Student: The target is ribosome-binding factor A from an unclassified Helicobacter, possibly just one domain of it. Its sequence is: MQKNEIIKQKQEAFLQESLSLALASLSDIRINSLTITKVEVSRGKQDVKIYLDKLGIDNEREVLDALKRARNILKEYILNVTGWYAPPKLNFIIDDGLEAQNRLDEIFKQIHKDEKKD

The binder is a nanobody, numbered sequentially along its chain, and starts as: QVQLQESGGGLVQAGGSLRVSCAASGRSIALLSVAWFRQAPGKEREFLAAMSIIGTTEYGDSVRGRFTISRDYAKNSVDLQLDGLRPEDTAVYYCAARTRPTTSTSPEAYDYWGQGTQVTVSS

Backbone model:
Amino acid sequence: MQKNEIIKQKQEAFLQESLSLALASLSDIRINSLTITKVEVSRGKQDVKIYLDKLGIDNEREVLDALKRARNILKEYILNVTGWYAPPKLNFIIDDGLEAQNRLDEIFKQIHKDEKKD
Amino acid sequence: QVQLQESGGGLVQAGGSLRVSCAASGRSIALLSVAWFRQAPGKEREFLAAMSIIGTTEYGDSVRGRFTISRDYAKNSVDLQLDGLRPEDTAVYYCAARTRPTTSTSPEAYDYWGQGTQVTVSS
Repeated sequence: MQKNEIIKQKQEAFLQESLSLALASLSDIRINSLTITKVEVSRGKQDVKIYLDKLGIDNEREVLDALKRARNILKEYILNVTGWYAPPKLNFIIDDGLEAQNRLDEIFKQIHKDEKKD
Repeated sequence: QVQLQESGGGLVQAGGSLRVSCAASGRSIALLSVAWFRQAPGKEREFLAAMSIIGTTEYGDSVRGRFTISRDYAKNSVDLQLDGLRPEDTAVYYCAARTRPTTSTSPEAYDYWGQGTQVTVSS
């Protein structure tokens, strides 16, 4: 793994933790218990993609609208904790089940391995 | 693992100002909820001000409008500006922190404490 990729991965992991705490500090109950599954930062730090676990989200539109209202406080928080020159654009992505699909695929592979051992 | 150290206390005349500072080590203040309390001899610990992870603030009734809490990410500190000081503000000022994202006015809600800094206001 290249040195630049290691630095990027450490920054993304830090933002996943810090943004999880920032969301939990908000008073809006529609968004203060969301689970962040992944954070991706663009090369120029212009965009931050925040992936949210679909489990626990009943009304996606309500959640996304509430996050839109909280966007500026979250941008300011990111700027303060990273020291970046400018606030990034925040993109909230509700995980469409890709993580659950990958988990199911891995479970099926494990079941097939166990069956052959019989 | 989190250590807090207060500084900036001292002797000041009534009506004067002081700035007390709470330096944190072992964890970024971006990941802490921080509060200030004070305690005068023979009195219970009194809530003064708190700041949540996201930066929302809360003030005790006796100090609202006179005290201002702020964060300094470069110094990893949470500061309390004390303006309009009165003799009854004389106390030991304590910094407290917890890793939960919200604040509390109750001292029992905080896991980490500094040793305090003395503020003395003469008439």

Where does it sit?

Tutor: On a mostly helical surface formed by target residues between Phe14 and Leu26 and between Ile73 and Val81. All structures and outcomes here are computed predictions, with no experimental measurements behind them. Each design is compared with the parent, the best one so far.

Student: Does combining R27Q, L31I and I54L improve binding?

Tutor: No, predicted binding is worse. In CDR1, Arg27 forms a salt bridge with target Glu17, which neutral glutamine cannot do, and Leu31 lies against target Glu17, Ser18 and Leu21. In CDR2, Ile54 meets target Ala22, Ser25, Ile73 and Tyr77. The variant has no reliable pose, so its contacts are unknown.

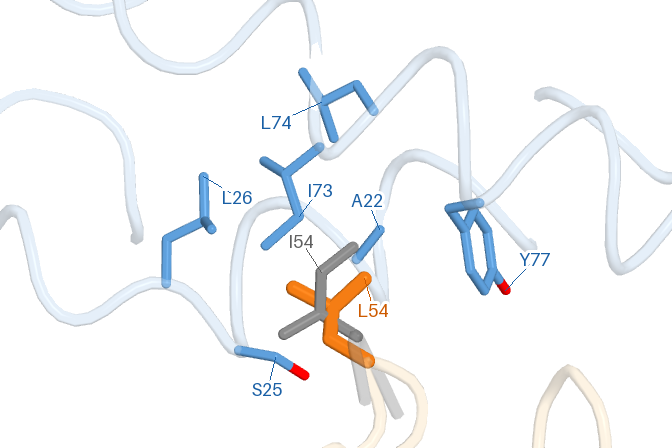
I54L near target Ala22, Ile73 and Tyr77, with the old side chain gray, the new one orange and target residues blue. Each close-up shows one of several predicted models, with close polar atoms joined by dashes; a bond that most other predictions lack is treated as absent in the text.

Student: What verdict would you give T56I with T102S?

Tutor: Unfavourable; predicted binding goes down. Thr56 in CDR2 has no lasting target contact, and Thr102 in CDR3 only grazes target Ala24 and Ser25. The variant's placement is uncertain, and such sparse contacts don't explain the loss.

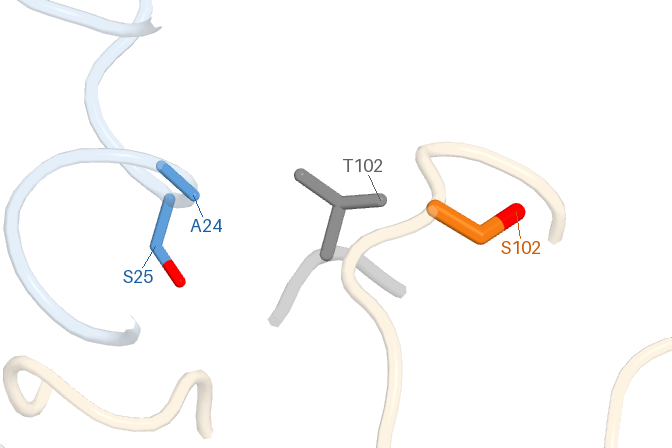
T102S beside target Ala24 and Ser25.

Student: Does the nanobody bind better with R27F, I53S and I54M?

Tutor: No, worse in the prediction. Phenylalanine cannot keep the salt bridge, and serine removes much of the hydrophobic surface that Ile53 in CDR2 sets against target Leu21 and Tyr77. Either could matter, as could the flexible methionine, but no dependable pose emerges.

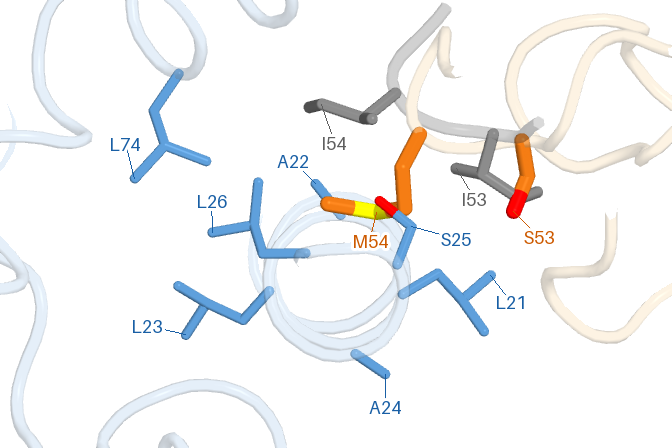
I54M and I53S overlaid on the parent's pose, near target Leu21, Ala22 and Ser25.

Student: Would you expect I54T to help engagement?

Tutor: No, it should hinder it. Threonine branches like isoleucine but is smaller and polar, which probably suits the hydrophobic patch around target Ala22, Ile73 and Tyr77 poorly. Its own contacts are unresolved.

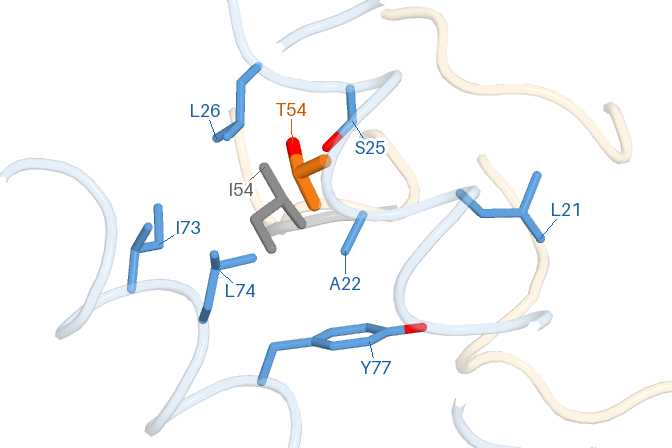
I54T overlaid on the parent's pose, near target Ala22, Ile73 and Tyr77.

Student: Does L31F with P101Q improve binding?

Tutor: No, modelled binding worsens. Pro101 in CDR3 rests on target Leu21, Ala24 and Ser25. Glutamine may loosen that loop, or phenylalanine may crowd Leu31's place; without a trustworthy pose, both remain guesses.

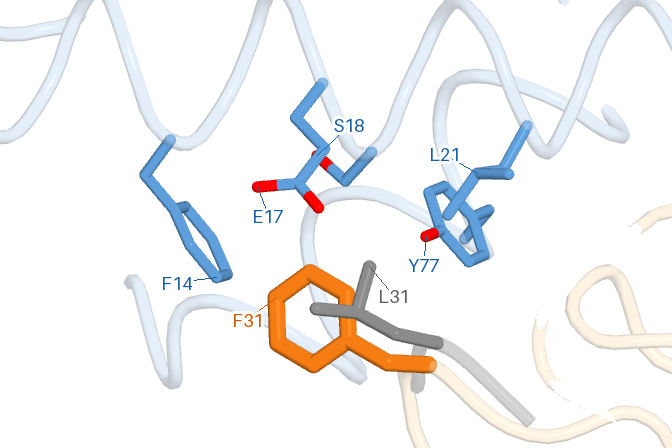
L31F near target Phe14, Glu17, Ser18 and Leu21.

Student: What is your verdict on S33A?

Tutor: Favourable; predicted binding goes up, and this becomes the parent. Neither serine nor alanine at this CDR1 position holds a target contact, so contacts don't explain the gain. Dropping the hydroxyl might help the loop settle.

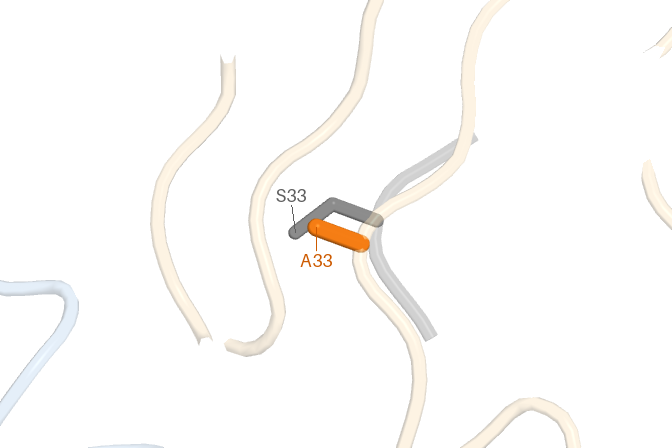
S33A, with no target residue close enough to be drawn.

Student: Does it bind better with A30R, S52Q and I53H?

Tutor: No, far worse in the prediction, with no clear pose. Ala30 in CDR1 makes a backbone hydrogen bond to target Tyr77 and touches target Val81, so arginine may lack room. Ser52 in CDR2 only brushes target Ser25, while histidine brings polarity to Ile53's hydrophobic contact.

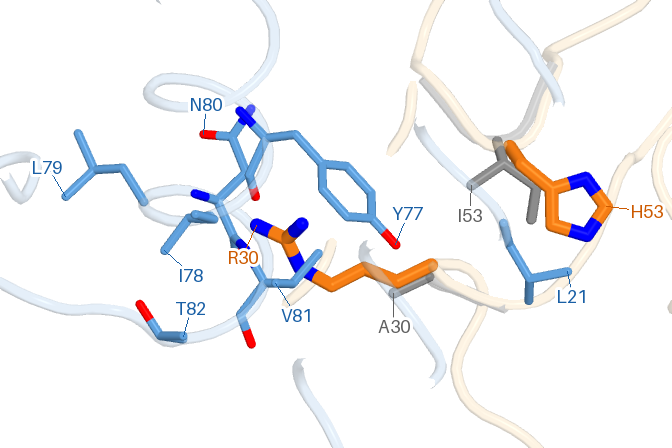
A30R and I53H overlaid on the parent's pose, near target Leu21, Tyr77 and Val81.

Student: Would you expect L31F with P101H to help?

Tutor: No, it should greatly hinder engagement. In this parent Leu31 also reaches target Phe14, and both it and Pro101 touch target Leu21. Larger rings may not fit there, though the variant cannot be placed reliably.

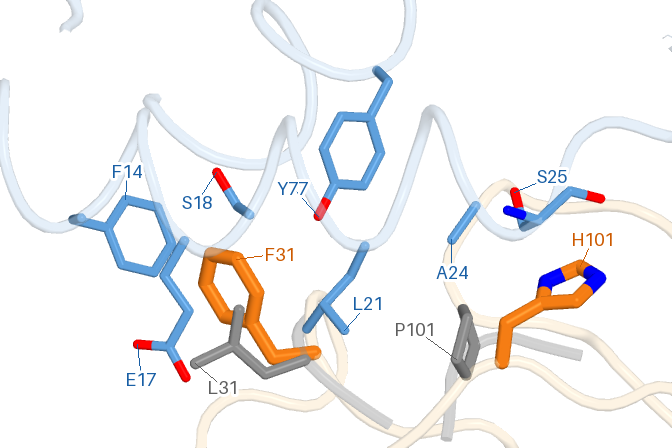
L31F and P101H overlaid on the parent's pose, near target Phe14, Leu21 and Ala24.

Student: Does I54W improve binding?

Tutor: No, predicted binding is much worse. Ile54 now nestles among target Ala22, Ser25, Leu26, Ile73 and Tyr77. Tryptophan yields no settled pose and is probably too bulky for that space.

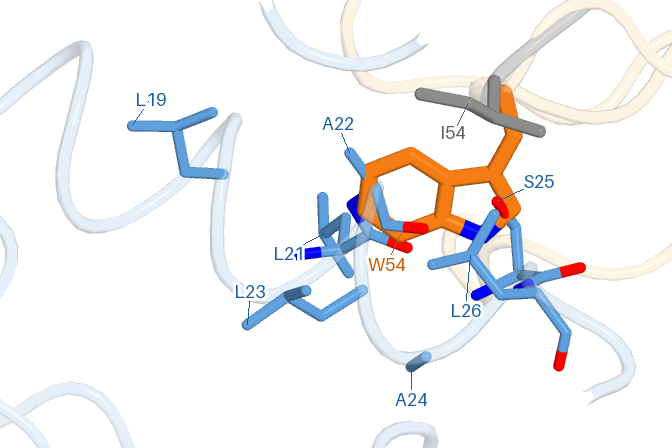
I54W overlaid on the parent's pose, near target Ala22, Ser25 and Leu26.

Student: What verdict would you give S28R, I54L and T102S?

Tutor: Strongly unfavourable; computed binding drops, and the pose is uncertain. Ser28 in CDR1 only skims target Phe14, and Thr102 is similarly peripheral. Reshaping the well-surrounded Ile54 is a plausible cause, but it isn't isolated.

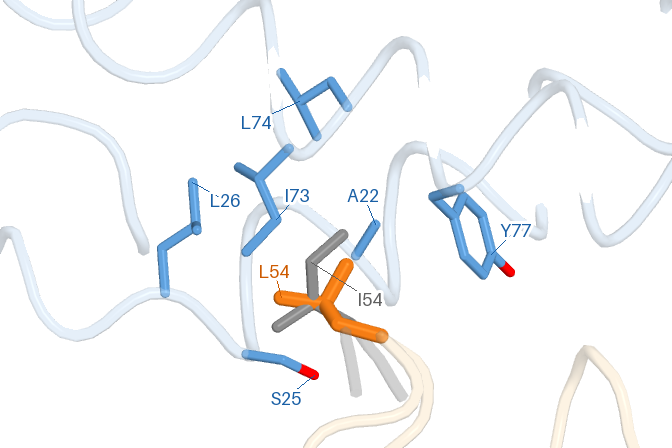
I54L near target Ala22, Leu26, Ile73 and Tyr77.

Student: Does it bind better with L31G and I53F?

Tutor: No, far worse by prediction. Glycine removes the side chain covering target Phe14, Glu17, Ser18 and Leu21, while phenylalanine adds bulk beside target Leu21 and Tyr77. A gap or crowding could be responsible; no credible pose distinguishes them.

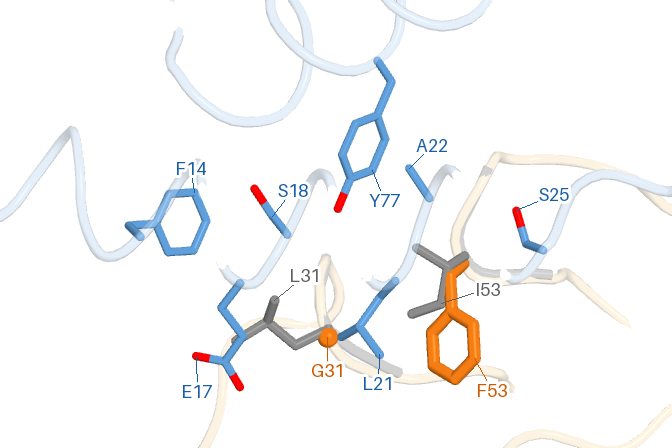
I53F and L31G overlaid on the parent's pose, near target Ser18, Leu21 and Tyr77.

Student: Would you expect L31I with T99R to help?

Tutor: No, it should hinder engagement badly. Isoleucine moves Leu31's branch nearer the backbone, and arginine puts a long, charged group where Thr99 in CDR3 just reaches hydrophobic target Leu21. Either may fit poorly, but the new contacts are unknown.

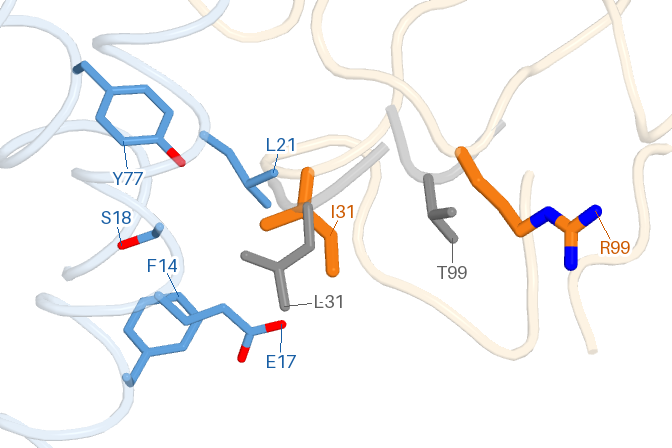
L31I and T99R near target Phe14, Ser18 and Leu21.

Student: Does I54F improve binding?

Tutor: No, predicted binding is much worse, with no firm placement. Together with threonine and tryptophan, this suggests that the patch around target Ala22 and Ile73 needs isoleucine's shape as well as its hydrophobicity.

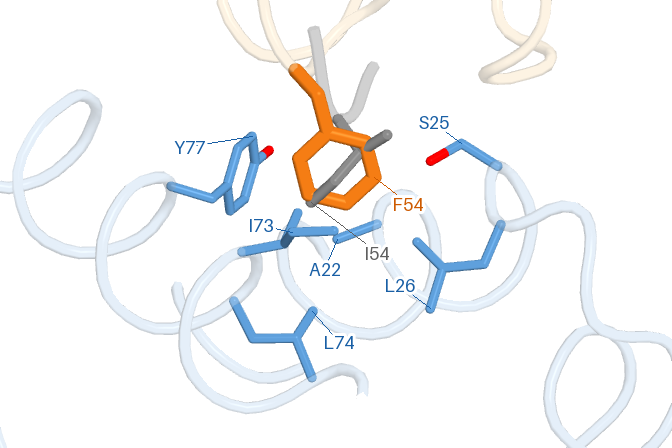
I54F near target Ala22, Leu26, Ile73 and Tyr77.

Student: What is your verdict on A30G with S52N?

Tutor: Favourable; predicted binding rises, and both join the parent. Gly30 keeps the backbone hydrogen bond to target Tyr77 but gives up target Val81, and Leu31 loses target Glu17. Asn52, longer than serine, turns a marginal contact into a hydrogen bond with the backbone of target Ser25. That may outweigh the losses, though neither substitution is tested alone.

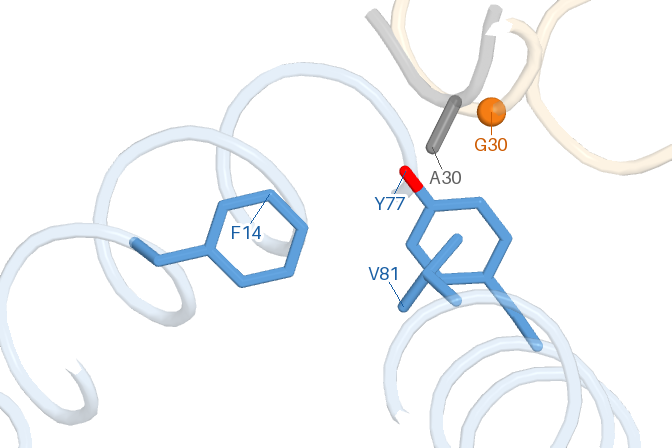
A30G near target Phe14, Tyr77 and Val81.

Student: Does it bind better with T56I, R98T and T105V?

Tutor: Yes, better in the prediction, so all three are carried forward. Ile56 reaches target Ile73, where threonine had no stable contact, and Ile54 gains target Leu74, although Pro101 loses target Leu21. CDR3 positions 98 and 105 hold no target contact before or after. A wider hydrophobic patch may explain the gain, but T56I fared worse with T102S on an earlier parent, so it cannot take sole credit.

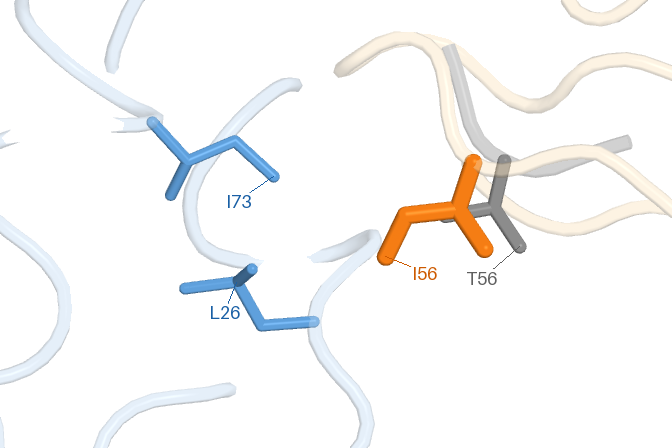
T56I near target Leu26 and Ile73.

Student: Would you expect R27N, G30L and N52S to help?

Tutor: No, they should hinder engagement severely. Asparagine cannot keep the salt bridge to target Glu17, leucine adds bulk beside target Tyr77, and serine may fall short of the backbone of target Ser25. With the pose unresolved, their shares are unclear.

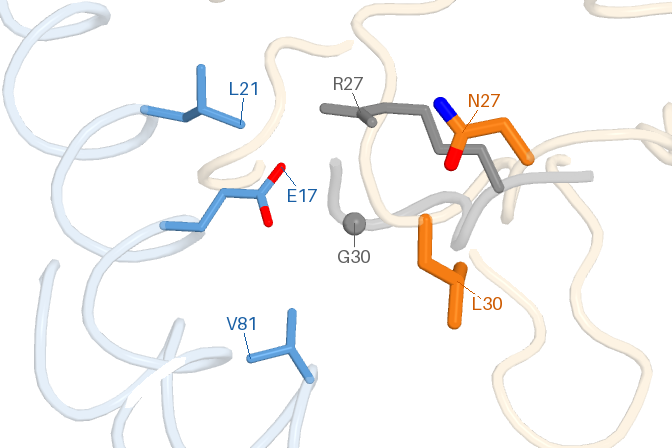
G30L and R27N near target Glu17, Leu21 and Val81.

Student: Does L31I with I54L improve binding?

Tutor: No, predicted binding is far worse. Ile31 keeps target Ser18 and Leu21 and adds Phe14. Leu54 keeps most of its neighbours but loses target Leu74 and the backbone hydrogen bond that this parent's Ile54 makes to target Ser25. Meanwhile Ile53 gains target Ala22, and Pro101 loses target Ser25. The composition is unchanged, so the branching of these side chains seems to matter.

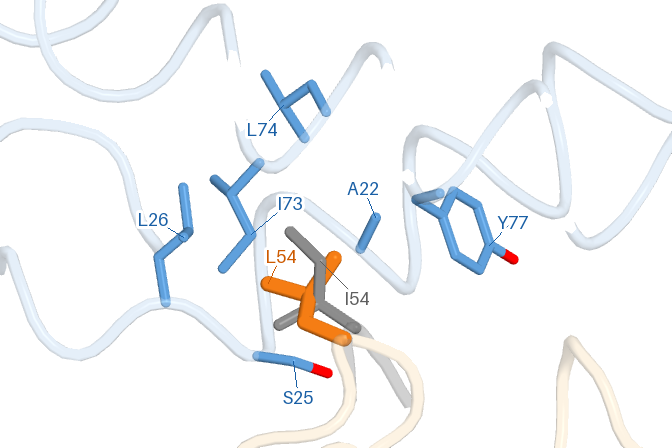
I54L near target Ser25, Ile73, Leu74 and Tyr77.

Student: What verdict would you give I54R?

Tutor: Strongly unfavourable; modelled binding falls. No reliable pose emerges, but a long, charged side chain probably sits badly among target Ala22, Leu26, Ile73, Leu74 and Tyr77.

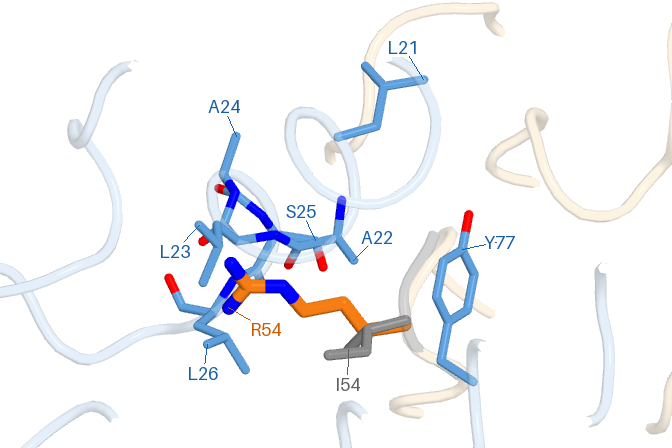
I54R overlaid on the parent's pose, near target Ala22, Leu26 and Tyr77.

Student: Which design is best overall?

Tutor: The one carrying A30G, S33A, S52N, T56I, R98T and T105V. It is predicted to bind far better than the start, and its interface is modelled with confidence. Its sequence is: QVQLQESGGGLVQAGGSLRVSCAASGRSIGLLAVAWFRQAPGKEREFLAAMNIIGITEYGDSVRGRFTISRDYAKNSVDLQLDGLRPEDTAVYYCAATTRPTTSVSPEAYDYWGQGTQVTVSS

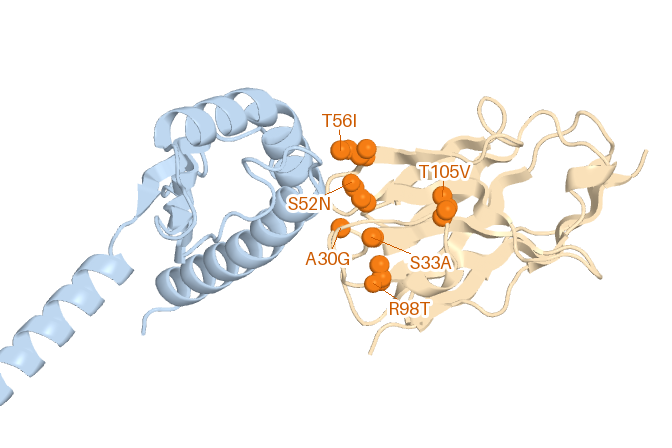
The final complex, with the target pale blue, the binder pale orange and side chains that differ from the start as orange spheres.

Student: So what does this target want from a binder?

Tutor: The predictions favour branched hydrophobic side chains in CDR2: Ile53 against target Leu21 and Tyr77, Ile54 among target Ala22, Leu26, Ile73, Leu74 and Tyr77, and Ile56 against target Ile73. Around them, they favour Arg27's positive charge for target Glu17, a small residue at 30 with its backbone bonded to target Tyr77, and Asn52 bonded to the backbone of target Ser25. Leu31 covers target Ser18 and Leu21, Pro101 covers target Ala24 and Ser25, and framework Tyr73 meets target Asn80. Alanine at 33 helps without a direct contact.

The clearest thing to avoid is a polar, charged or aromatic replacement for Ile54. Removing Arg27's charge, enlarging position 30 or replacing Leu31, Ile53 or Pro101 also looks unfavourable, though that evidence comes only from combined substitutions.